A minibinder for 6-aminohexanoate-dimer hydrolase

The target is 6-aminohexanoate-dimer hydrolase, a bacterial enzyme of a family known for breaking down nylon by-products.

Target sequence: MRLQLCFVPLLAAVWLTLNASPSVGGDSNADRLPRSSPESQGISSEAILEFVNAADQQVDQMHSFMLVRHGRVVAEGWWAPEAADKPHILWSLSKSFTSMAVGLAVEEGKLSIDDKVLSFFPDEAPDDPSANLKAMTVRDLLTMATGHDPIPHMEPDDQWVEKFLATPVVKQPGSDFLYSTPGTFMLSAIVQKVTGETVNDYLKPRLFTPLGIKDPRWDKNPQGITIGGYGLYICTEDIAAFGQFLLQGGKWNGKQLVPEEWVAKATSLQIDNPDGPHSGNADWRQGYGFQFWQCRHNAFRGDGRDGQICLVLPEHDAVIAITAKTSQMQLQLDLIWKHLLPAFKDSPLPEDKTSHARLKSKLKMLRVKSAE

Its site is built mostly from loops, including those around residues 149–157 and 275–279, and mixes prolines and aromatic rings with charged side chains.

The binder is a helical protein of 71 residues, so any higher residue number belongs to the target.

Starting binder: MKKFDLFSEEIREIFALAAIYFDKYYEMRRFFRRLFKENKGNPKYIEWLKSTPLYKEYLELKEIMDYYLYV

A model of the two together, with the target as the first chain:
């Protein structure tokens, strides 16, 4: 019948159109995202300038900003002395890269997210593990639902795996969200156990090099395990490339680097967190994936202490990368919601060379204000 | 070499401050979460709980601990 014939050709055409979107990093500069004017990508230079001015005035301190739309960088700026080639500490944004390492290890058949955490560490296990500790799975680490209360308190001189396994699991794993940086360290330790490589080394040929992220620093604990929960240092465009990679379902330059199903799961709602951290901050209470926050506006993000943000906006085909040193992380998101979100249009805007020049001039003159 | 010296100054500060406030924060967190769960059918009582000096003390601890635990 008529509708069935339209479905087959139309679906193929739509699929080709989506896959024919501008290839990110596919030109002669494969290690970089291509650049474009904002207007050609359906967002005005004036709206971006309003955001940049507001962030420059209200957020103490912004360090960098990149906006990617339709796979093209439409605005980029660094607050001096920050620079495009200067790596920045990511803090907990590191956790989202650890999630990709877990997904790769799952795809390689090295573990399942339903595997028991204790099964990886027979030598570090306590002599008489509780029923709750025995029930804890890799999934429970990924979703921040270990059943600890309190979470493990890691001291520098501790054996970190042993300390984690010795900490009482007082609730059923999977029952309650409680943010746990030690839980993400255990994901890193598990990946190292099953692959024989640190997470940093494991990701290098599989994710970092393909995205153009060259030999990044990722700090290790005293036992030589990539920390996983923090300690990654990369440049702002590396954050933007990671966000674009996620937006493309784990694909980069025509290659599936991480399974599309894993990226979809990791960046979607896996557990509710109505009592999430940062009282009064709505974007910390929208749910959690596999080491990713859900946001309002059908967005998701990885973020780190002091305002490191990889924000992905699927409804707008956009990625926003921010580095900063600020305690007001909801303000960074609120300024995006106020100034950028309503400015995304479905079609190209008329060329505006005057506004674009003003935006570029402002972005070049950004400086970190004197801060304490 | 001491293992503490392997960490950055920012990370060492996290360990030191967390050790000061860790137990009190988690005790108060468990207390208020229990009260809110037990009283979820009484929104006026929950609103009153949130107005108490004890709840304000908890929120101050939460802000400190969220900064150091959410890294």
């Amino acid at each position: 019948m008529r509708l069935q014939l339209c479905f087959v050709p139309l679906l193929a055409a739509v699929w080709l159109t989506l896959n024919a979107s501008p290839s990110v990093g596919g030109d002669s500069n494969a290690d970089r995202l291509p650049r474009s004017s904002p207007e050609s990508q359906g967002i005005s230079s004036e709206a971006i300038l309003e955001f940049v001015n507001a962030a420059d005035q209200q957020v103490d301190q912004m360090h960098s900003f990149m906006l990617v739309r339709h796979g093209r960088v439409v605005a980029e700026g660094w607050w001096a002395p920050e620079a495009a080639d200067k790596p920045h500490i990511l803090w907990s944004l590191s956790k989202s890269f650890t999630s990709m390492a877990v997904g790769l290890a799952v795809e390689e058949g090295k573990l399942s997210i339903d595997d028991k955490v204790l099964s990886f560490f027979p030598d570090e296990a306590p002599d008489d593990p509780s029923a709750n500790l025995k029930a804890m799975t890799v999934r429970d680490l990924l979703t921040m639902a270990t059943g600890h209360d309190p979470i493990p308190h890691m001291e520098p001189d501790d054996q970190w795996v042993e300390k984690f396994l010795a900490t009482p699991v007082v609730k059923q794993p999977g029952s309650d969200f409680l943010y746990s940086t030690p839980g993400t360290f255990m994901l890193s330790a598990i990946v190292q156990k099953v692959t024989g490589e640190t997470v940093n080394d494991y990701l290098k040929p599989r994710l970092f090099t393909p995205l153009g992220i060259k030999d990044p620093r990722w700090d290790k604990n005293p036992q030589g395990i990539t920390i996983g929960g923090y300690g990654l240092y990369i440049c702002t465009e590396d954050i933007a490339a990671f966000g674009q990679f996620l937006l493309q379902g784990g694909k980069w330059n025509g290659k599936q680097l991480v399974p599309e199903e894993w990226v979809a799961k990791a960046t979607s709602l896996q557990i509710d967190n109505p009592d999430g951290p940062h009282s009064g901050n709505a974007d910390w209470r929208q749910g959690y994936g596999f080491q990713f926050w859900q946001c309002r506006h059908n967005a998701f993000r990885g973020d780190g202490r002091d305002g490191q943000i990889c924000l992905v906006l699927p409804e707008h085909d956009a990625v926003i990368a921010i580095t900063a040193k600020t305690s007001q992380m909801q303000l960074q998101l609120d300024l995006i919601w106020k100034h950028l979100l309503p400015a995304f249009k479905d079609s190209p805007l008329p060329e505006d060379k005057t506004s674009h020049a003003r935006l570029k001039s402002k972005l070049k003159m950004l400086r970190v204000k004197s801060a304490e | 070499m001491k293992k503490f010296d392997l960490f950055s100054e920012e990370i060492r500060e996290i360990f030191a401050l967390a050790a000061i406030y860790f137990d009190k924060y988690y005790e108060m967190r468990r207390f208020f979460r229990r009260l809110f769960k037990e009283n979820k059918g009484n929104p006026k009582y929950i609103e009153w709980l949130k107005s108490t000096p004890l709840y304000k003390e908890y929120l101050e601890l939460k802000e400190i601990m969220d900064y150091y635990l959410y890294v």

All structures and effects described here come from computational predictions of the interface, not from measurements. Each step mutates the baseline, meaning the best design so far. The first baseline is the starting binder, which the predictions cannot place reliably on the target.

Step 1. In terms of predicted binding, R33G is neither a gain nor a loss relative to the baseline. It removes a long, positive side chain from the binder's helix 1, and the glycine makes no lasting contact with the target. The mutation is not kept.

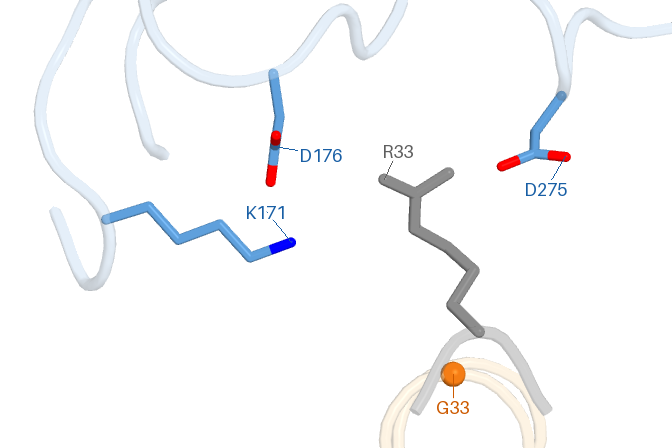
R33G near target K171, D176 and D275, with the old side chain in gray, the new residue in orange and target residues in blue. Throughout, dashed lines are the polar contacts of just the one model drawn; only those that persist from model to model count as bonds in the text.

Step 2. Computationally, the binder carrying F15L binds comparably to the baseline. Trading an aromatic ring for a smaller hydrophobic group in helix 1 leaves the placement uncertain, and F15 stays.

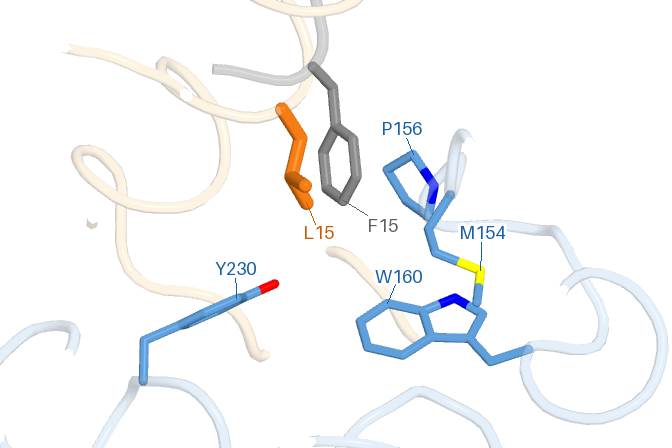
F15L with target M154, P156, W160 and Y230.

Step 3. The predicted consequence of K62Q is essentially unchanged binding. Removing this positive charge from helix 3 does not settle the binder on the target, so lysine remains.

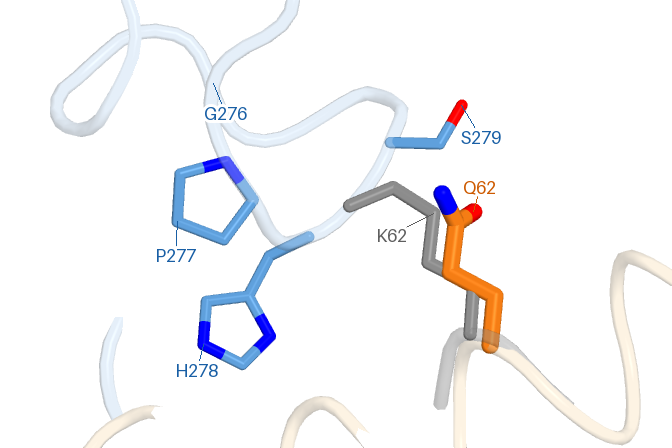
K62Q with target G276, P277, H278 and S279.

Step 4. D66A against the baseline is a tie in predicted binding. Removing a negative charge from the same helix also yields no dependable arrangement, and it is dropped.

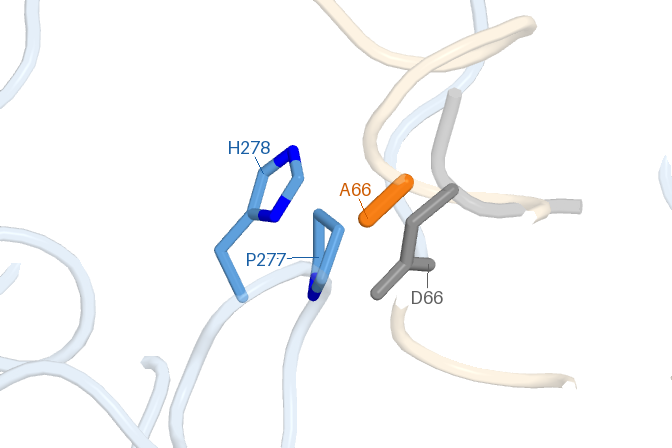
D66A with target P277 and H278.

Step 5. Swapping in A18V+Y26W+L69Y is expected to leave binding about as it is. The side chains grow at 18 and 26 in helix 1 and at 69 in helix 3, but the binder still has no well-defined position. None is kept.

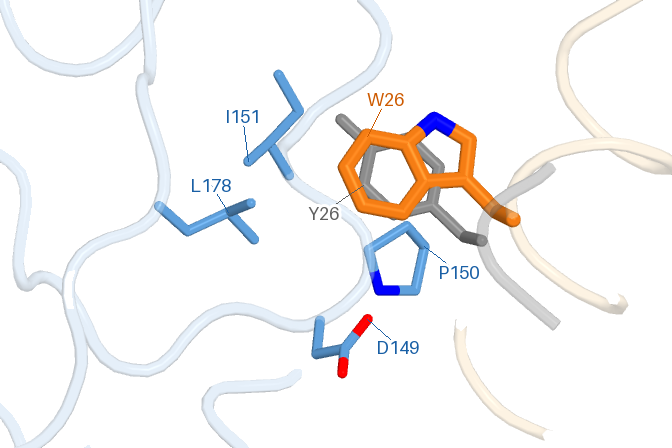
Y26W with target D149, P150, I151 and L178.

Step 6. For predicted binding, Y26L is no real change from the baseline. Leucine in helix 1 leaves the complex as uncertain as tyrosine does, so there are no trustworthy contacts to compare. Y26 stays.

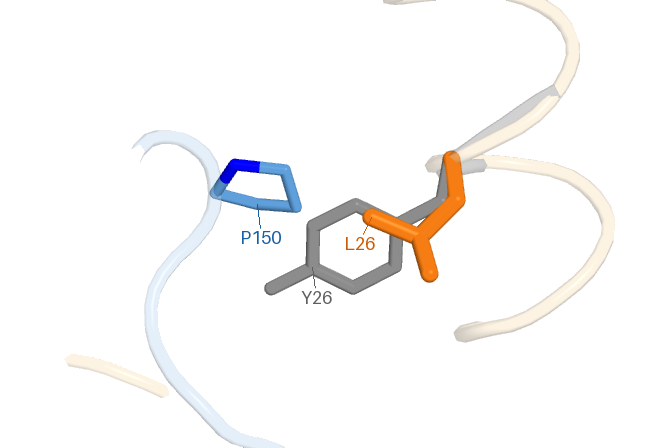
Y26L with target P150, the old binder overlaid on the new pose.

Step 7. Computationally, the binder with F4M+F15Y+Y70L binds about as well as the baseline. M4, in the N-terminal loop, finds no consistent partner. Y15 rests against target M154 and P156 and hydrogen-bonds to Y230, while L70, in the C-terminal loop, meets target Y179, P277 and W293. These plausible contacts bring no overall gain, and the starting binder remains the baseline.

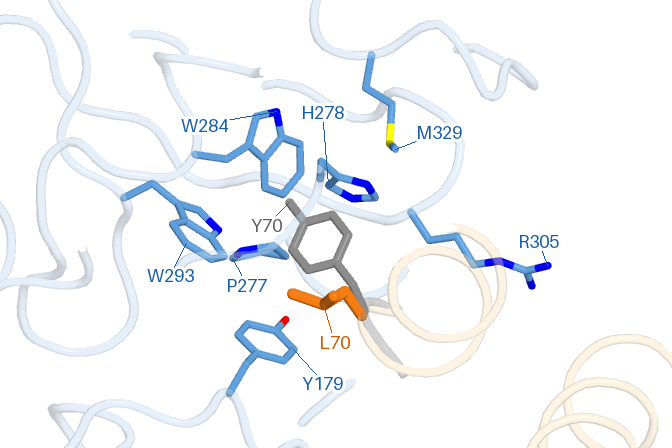
Y70L with target residues including Y179, P277, H278 and W293.

Step 8. The predicted consequence of A18M is greatly strengthened binding. The binder now takes a defined position, with helix 1 along the target's 149–157 loop and its C-terminus at S92 and R305. Yet M18, in helix 1, only grazes target H153, too little to explain the gain. The larger hydrophobic side chain may act indirectly, perhaps by steadying the binder's own packing. This variant becomes the baseline.

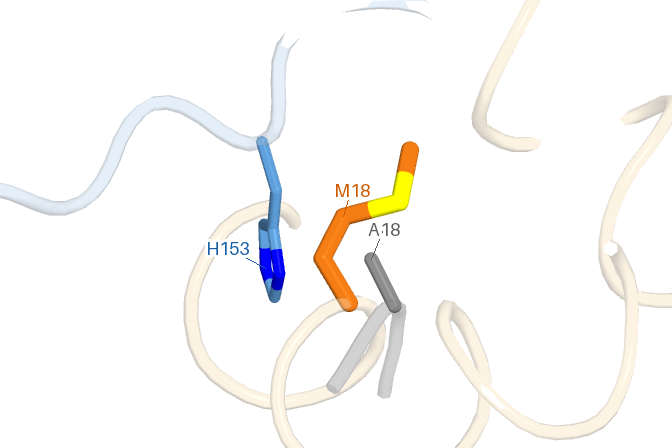
A18M with target H153.

Step 9. F7I+M18S+F22L against the baseline gives a large predicted advantage to the baseline. Before the change, F7 in the N-terminal loop lies against target P156, W160 and P222, and F22 in helix 1 covers P150, I151 and H153. Afterward the binder can no longer be placed reliably. Flat rings stack well on prolines, so their loss is a plausible cause, but so is a small, polar serine at 18. The step cannot separate these, and all are discarded.

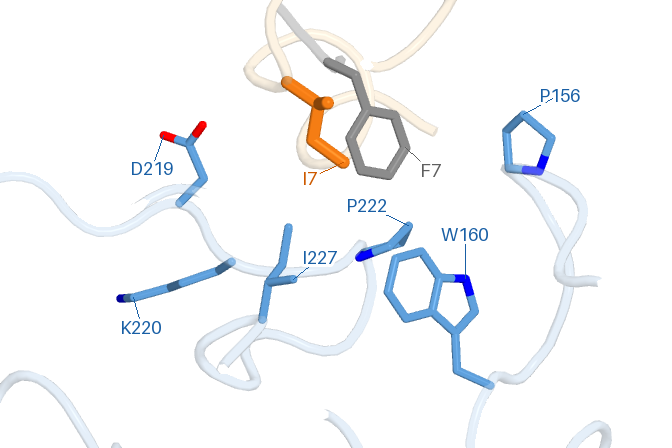
F7I with target residues including P156, W160, P222 and I227.

Step 10. Swapping in I14M is expected to leave an about equally good binder. I14, in helix 1, sits against target W91 and R305; methionine reaches Y230 instead, and binder F15 loses touch with E155. One hydrophobic contact appears to substitute for another, and isoleucine stays.

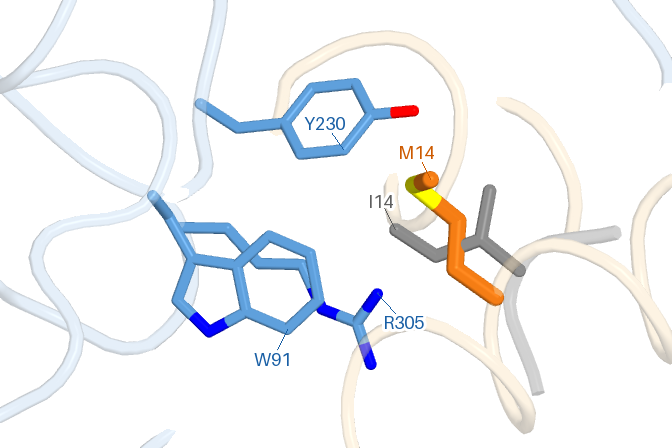
I14M with target W91, Y230 and R305.

Step 11. In terms of predicted binding, M18V+Y26F+V71I is an improvement over the baseline. V18 brushes target H153 as methionine did, and F26 keeps tyrosine's place on P150 and I151 without the hydroxyl. At the C-terminus, I71 retains the backbone hydrogen bonds to target S92 and R305 and extends its side-chain contact from R305 to W91 and Y230.

Elsewhere, binder Y67 gains a backbone hydrogen bond to R305, Y70 leaves target H278, and binder E10 comes near the like-charged D306. Better filling by I71 is an attractive explanation, but no mutation is tested alone. All three carry forward.

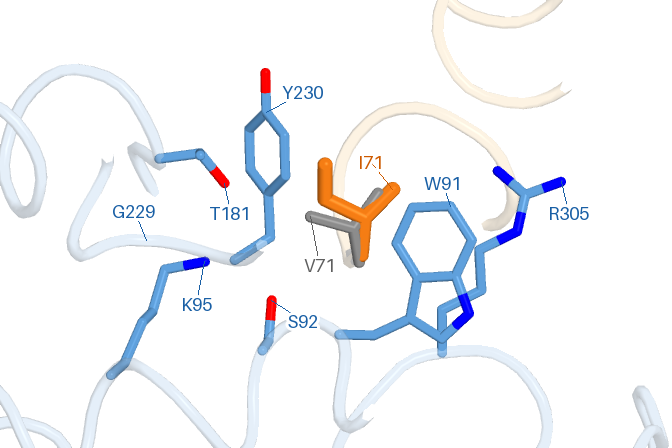
V71I with target residues including W91, S92, Y230 and R305.

Step 12. Computationally, the binder carrying K3P+I11V+A16R binds more favorably than the baseline. In the N-terminal loop, P3 keeps lysine's contacts with target D157 and P222 and adds P156. In helix 1, V11 touches W91 and Y230 just as isoleucine did, and position 16 stays without a stable partner. Proline may stiffen the loop against the target's own prolines, though the credit belongs to the set, which forms the new baseline.

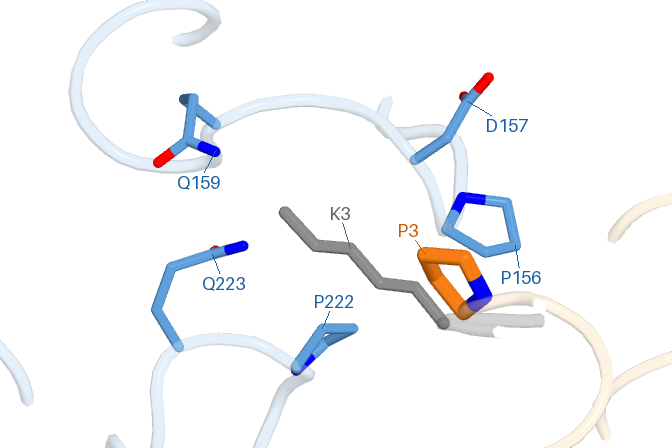
K3P with target residues including P156, D157 and P222.

Step 13. The predicted consequence of F15Y is greatly weakened binding. F15 lies on target E155 and P156, whereas tyrosine contacts M154 and P156 and hydrogen-bonds to Y230. Binder R30 gains a hydrogen bond to the backbone of D149, but P3 loses P156. Accommodating the hydroxyl may shift the binder at a cost the new bonds cannot repay. The same mutation in step 7 had no settled interface to disturb, which could explain the tie there. F15 is retained.

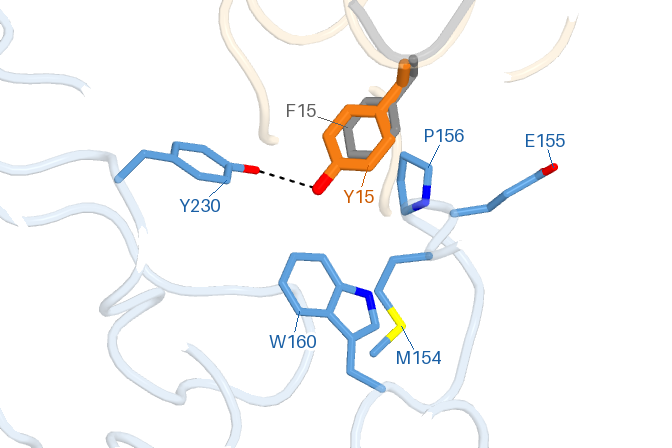
F15Y with target M154, E155, P156, W160 and Y230.

Step 14. Y70V against the baseline gives the predicted advantage to the variant. Valine in the C-terminal loop keeps tyrosine's contacts with target Y179 and P277, and binder L69 now reaches I151. A compact side chain may let this end of the binder seat more closely. Leucine here brought no gain in step 7, but with other mutations and on an unsettled baseline. Y70V is carried forward.

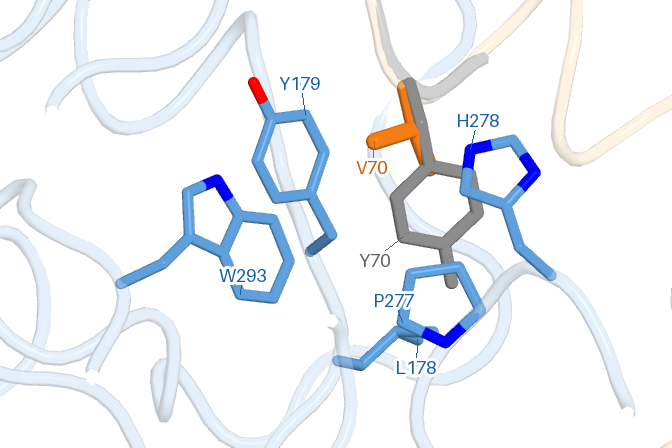
Y70V with target residues including Y179, P277 and W293.

Step 15. Swapping in F7L+R33I+K62Y is expected to leave a much weaker binder. L7 keeps target P156 but loses W160 and P222. R33 forms salt bridges with target D176 and D275, despite the nearby positive K171, while I33 merely touches D275. In helix 3, Y62 lies against P277 and H278, where lysine only skimmed the loop.

Binder F15 gains M154, but P3 loses P156 and D157, and E10 loses its salt bridge to target K325. The lost ring and charge pairs probably outweigh the added packing, though their shares are unknown. The baseline stands.

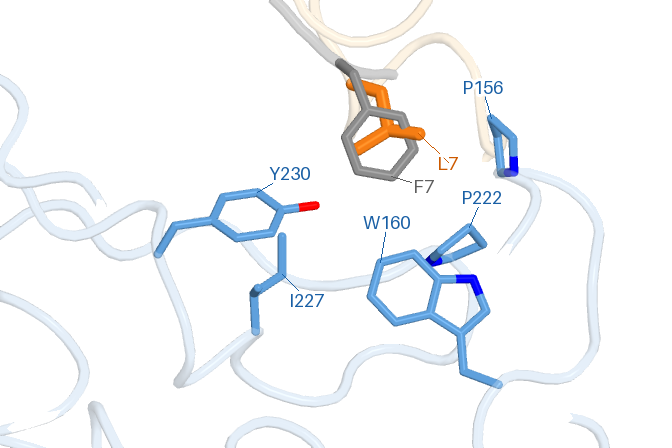
F7L with target P156, W160, P222, I227 and Y230.

The best design is that of step 14, which differs from the start by K3P+I11V+A16R+A18V+Y26F+Y70V+V71I. It has a confidently modelled interface and is predicted to bind far better than the starting binder.

Final binder: MKPFDLFSEEVREIFRLVAIYFDKYFEMRRFFRRLFKENKGNPKYIEWLKSTPLYKEYLELKEIMDYYLVI

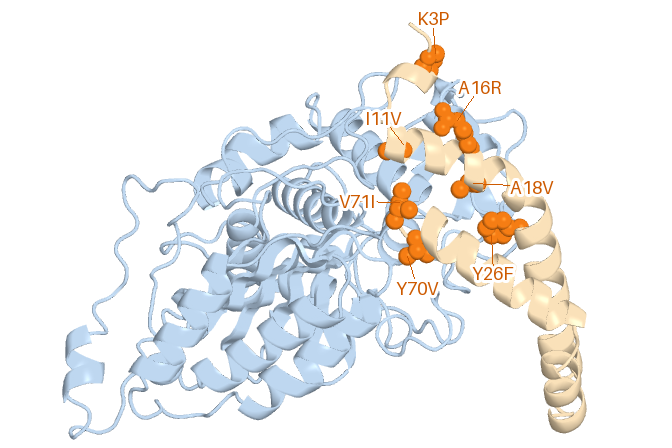
The whole final complex, with the target in pale blue, the binder in pale orange and side chains that differ from the start as orange spheres.

For this target, the predictions favor hydrophobic cover along the proline-rich loops: proline at binder position 3 and phenylalanine at 7 around target P156 and P222, phenylalanine at 15 on E155 and P156, and phenylalanines at 22 and 26 on P150 and I151. They favor aliphatic side chains at 11, 14 and 71 around W91, Y230 and R305, with the backbone of 71 bonded to S92 and R305, and a compact valine at 70 against Y179 and P277. Position 18 carries methionine or valine in every improved design, despite little contact.

Polar partners complete the modelled interface: binder E10 with target K325, R29 and R30 with D149, R33 with D176 and D275, D66 with the H278 backbone, and Y67 with R305 and D306. Once the binder is seated, the predictions most clearly disfavor tyrosine at 15. They also argue against shrinking F7 or F22, placing serine at 18 or removing the charge at 33, although those losses appear only in combinations.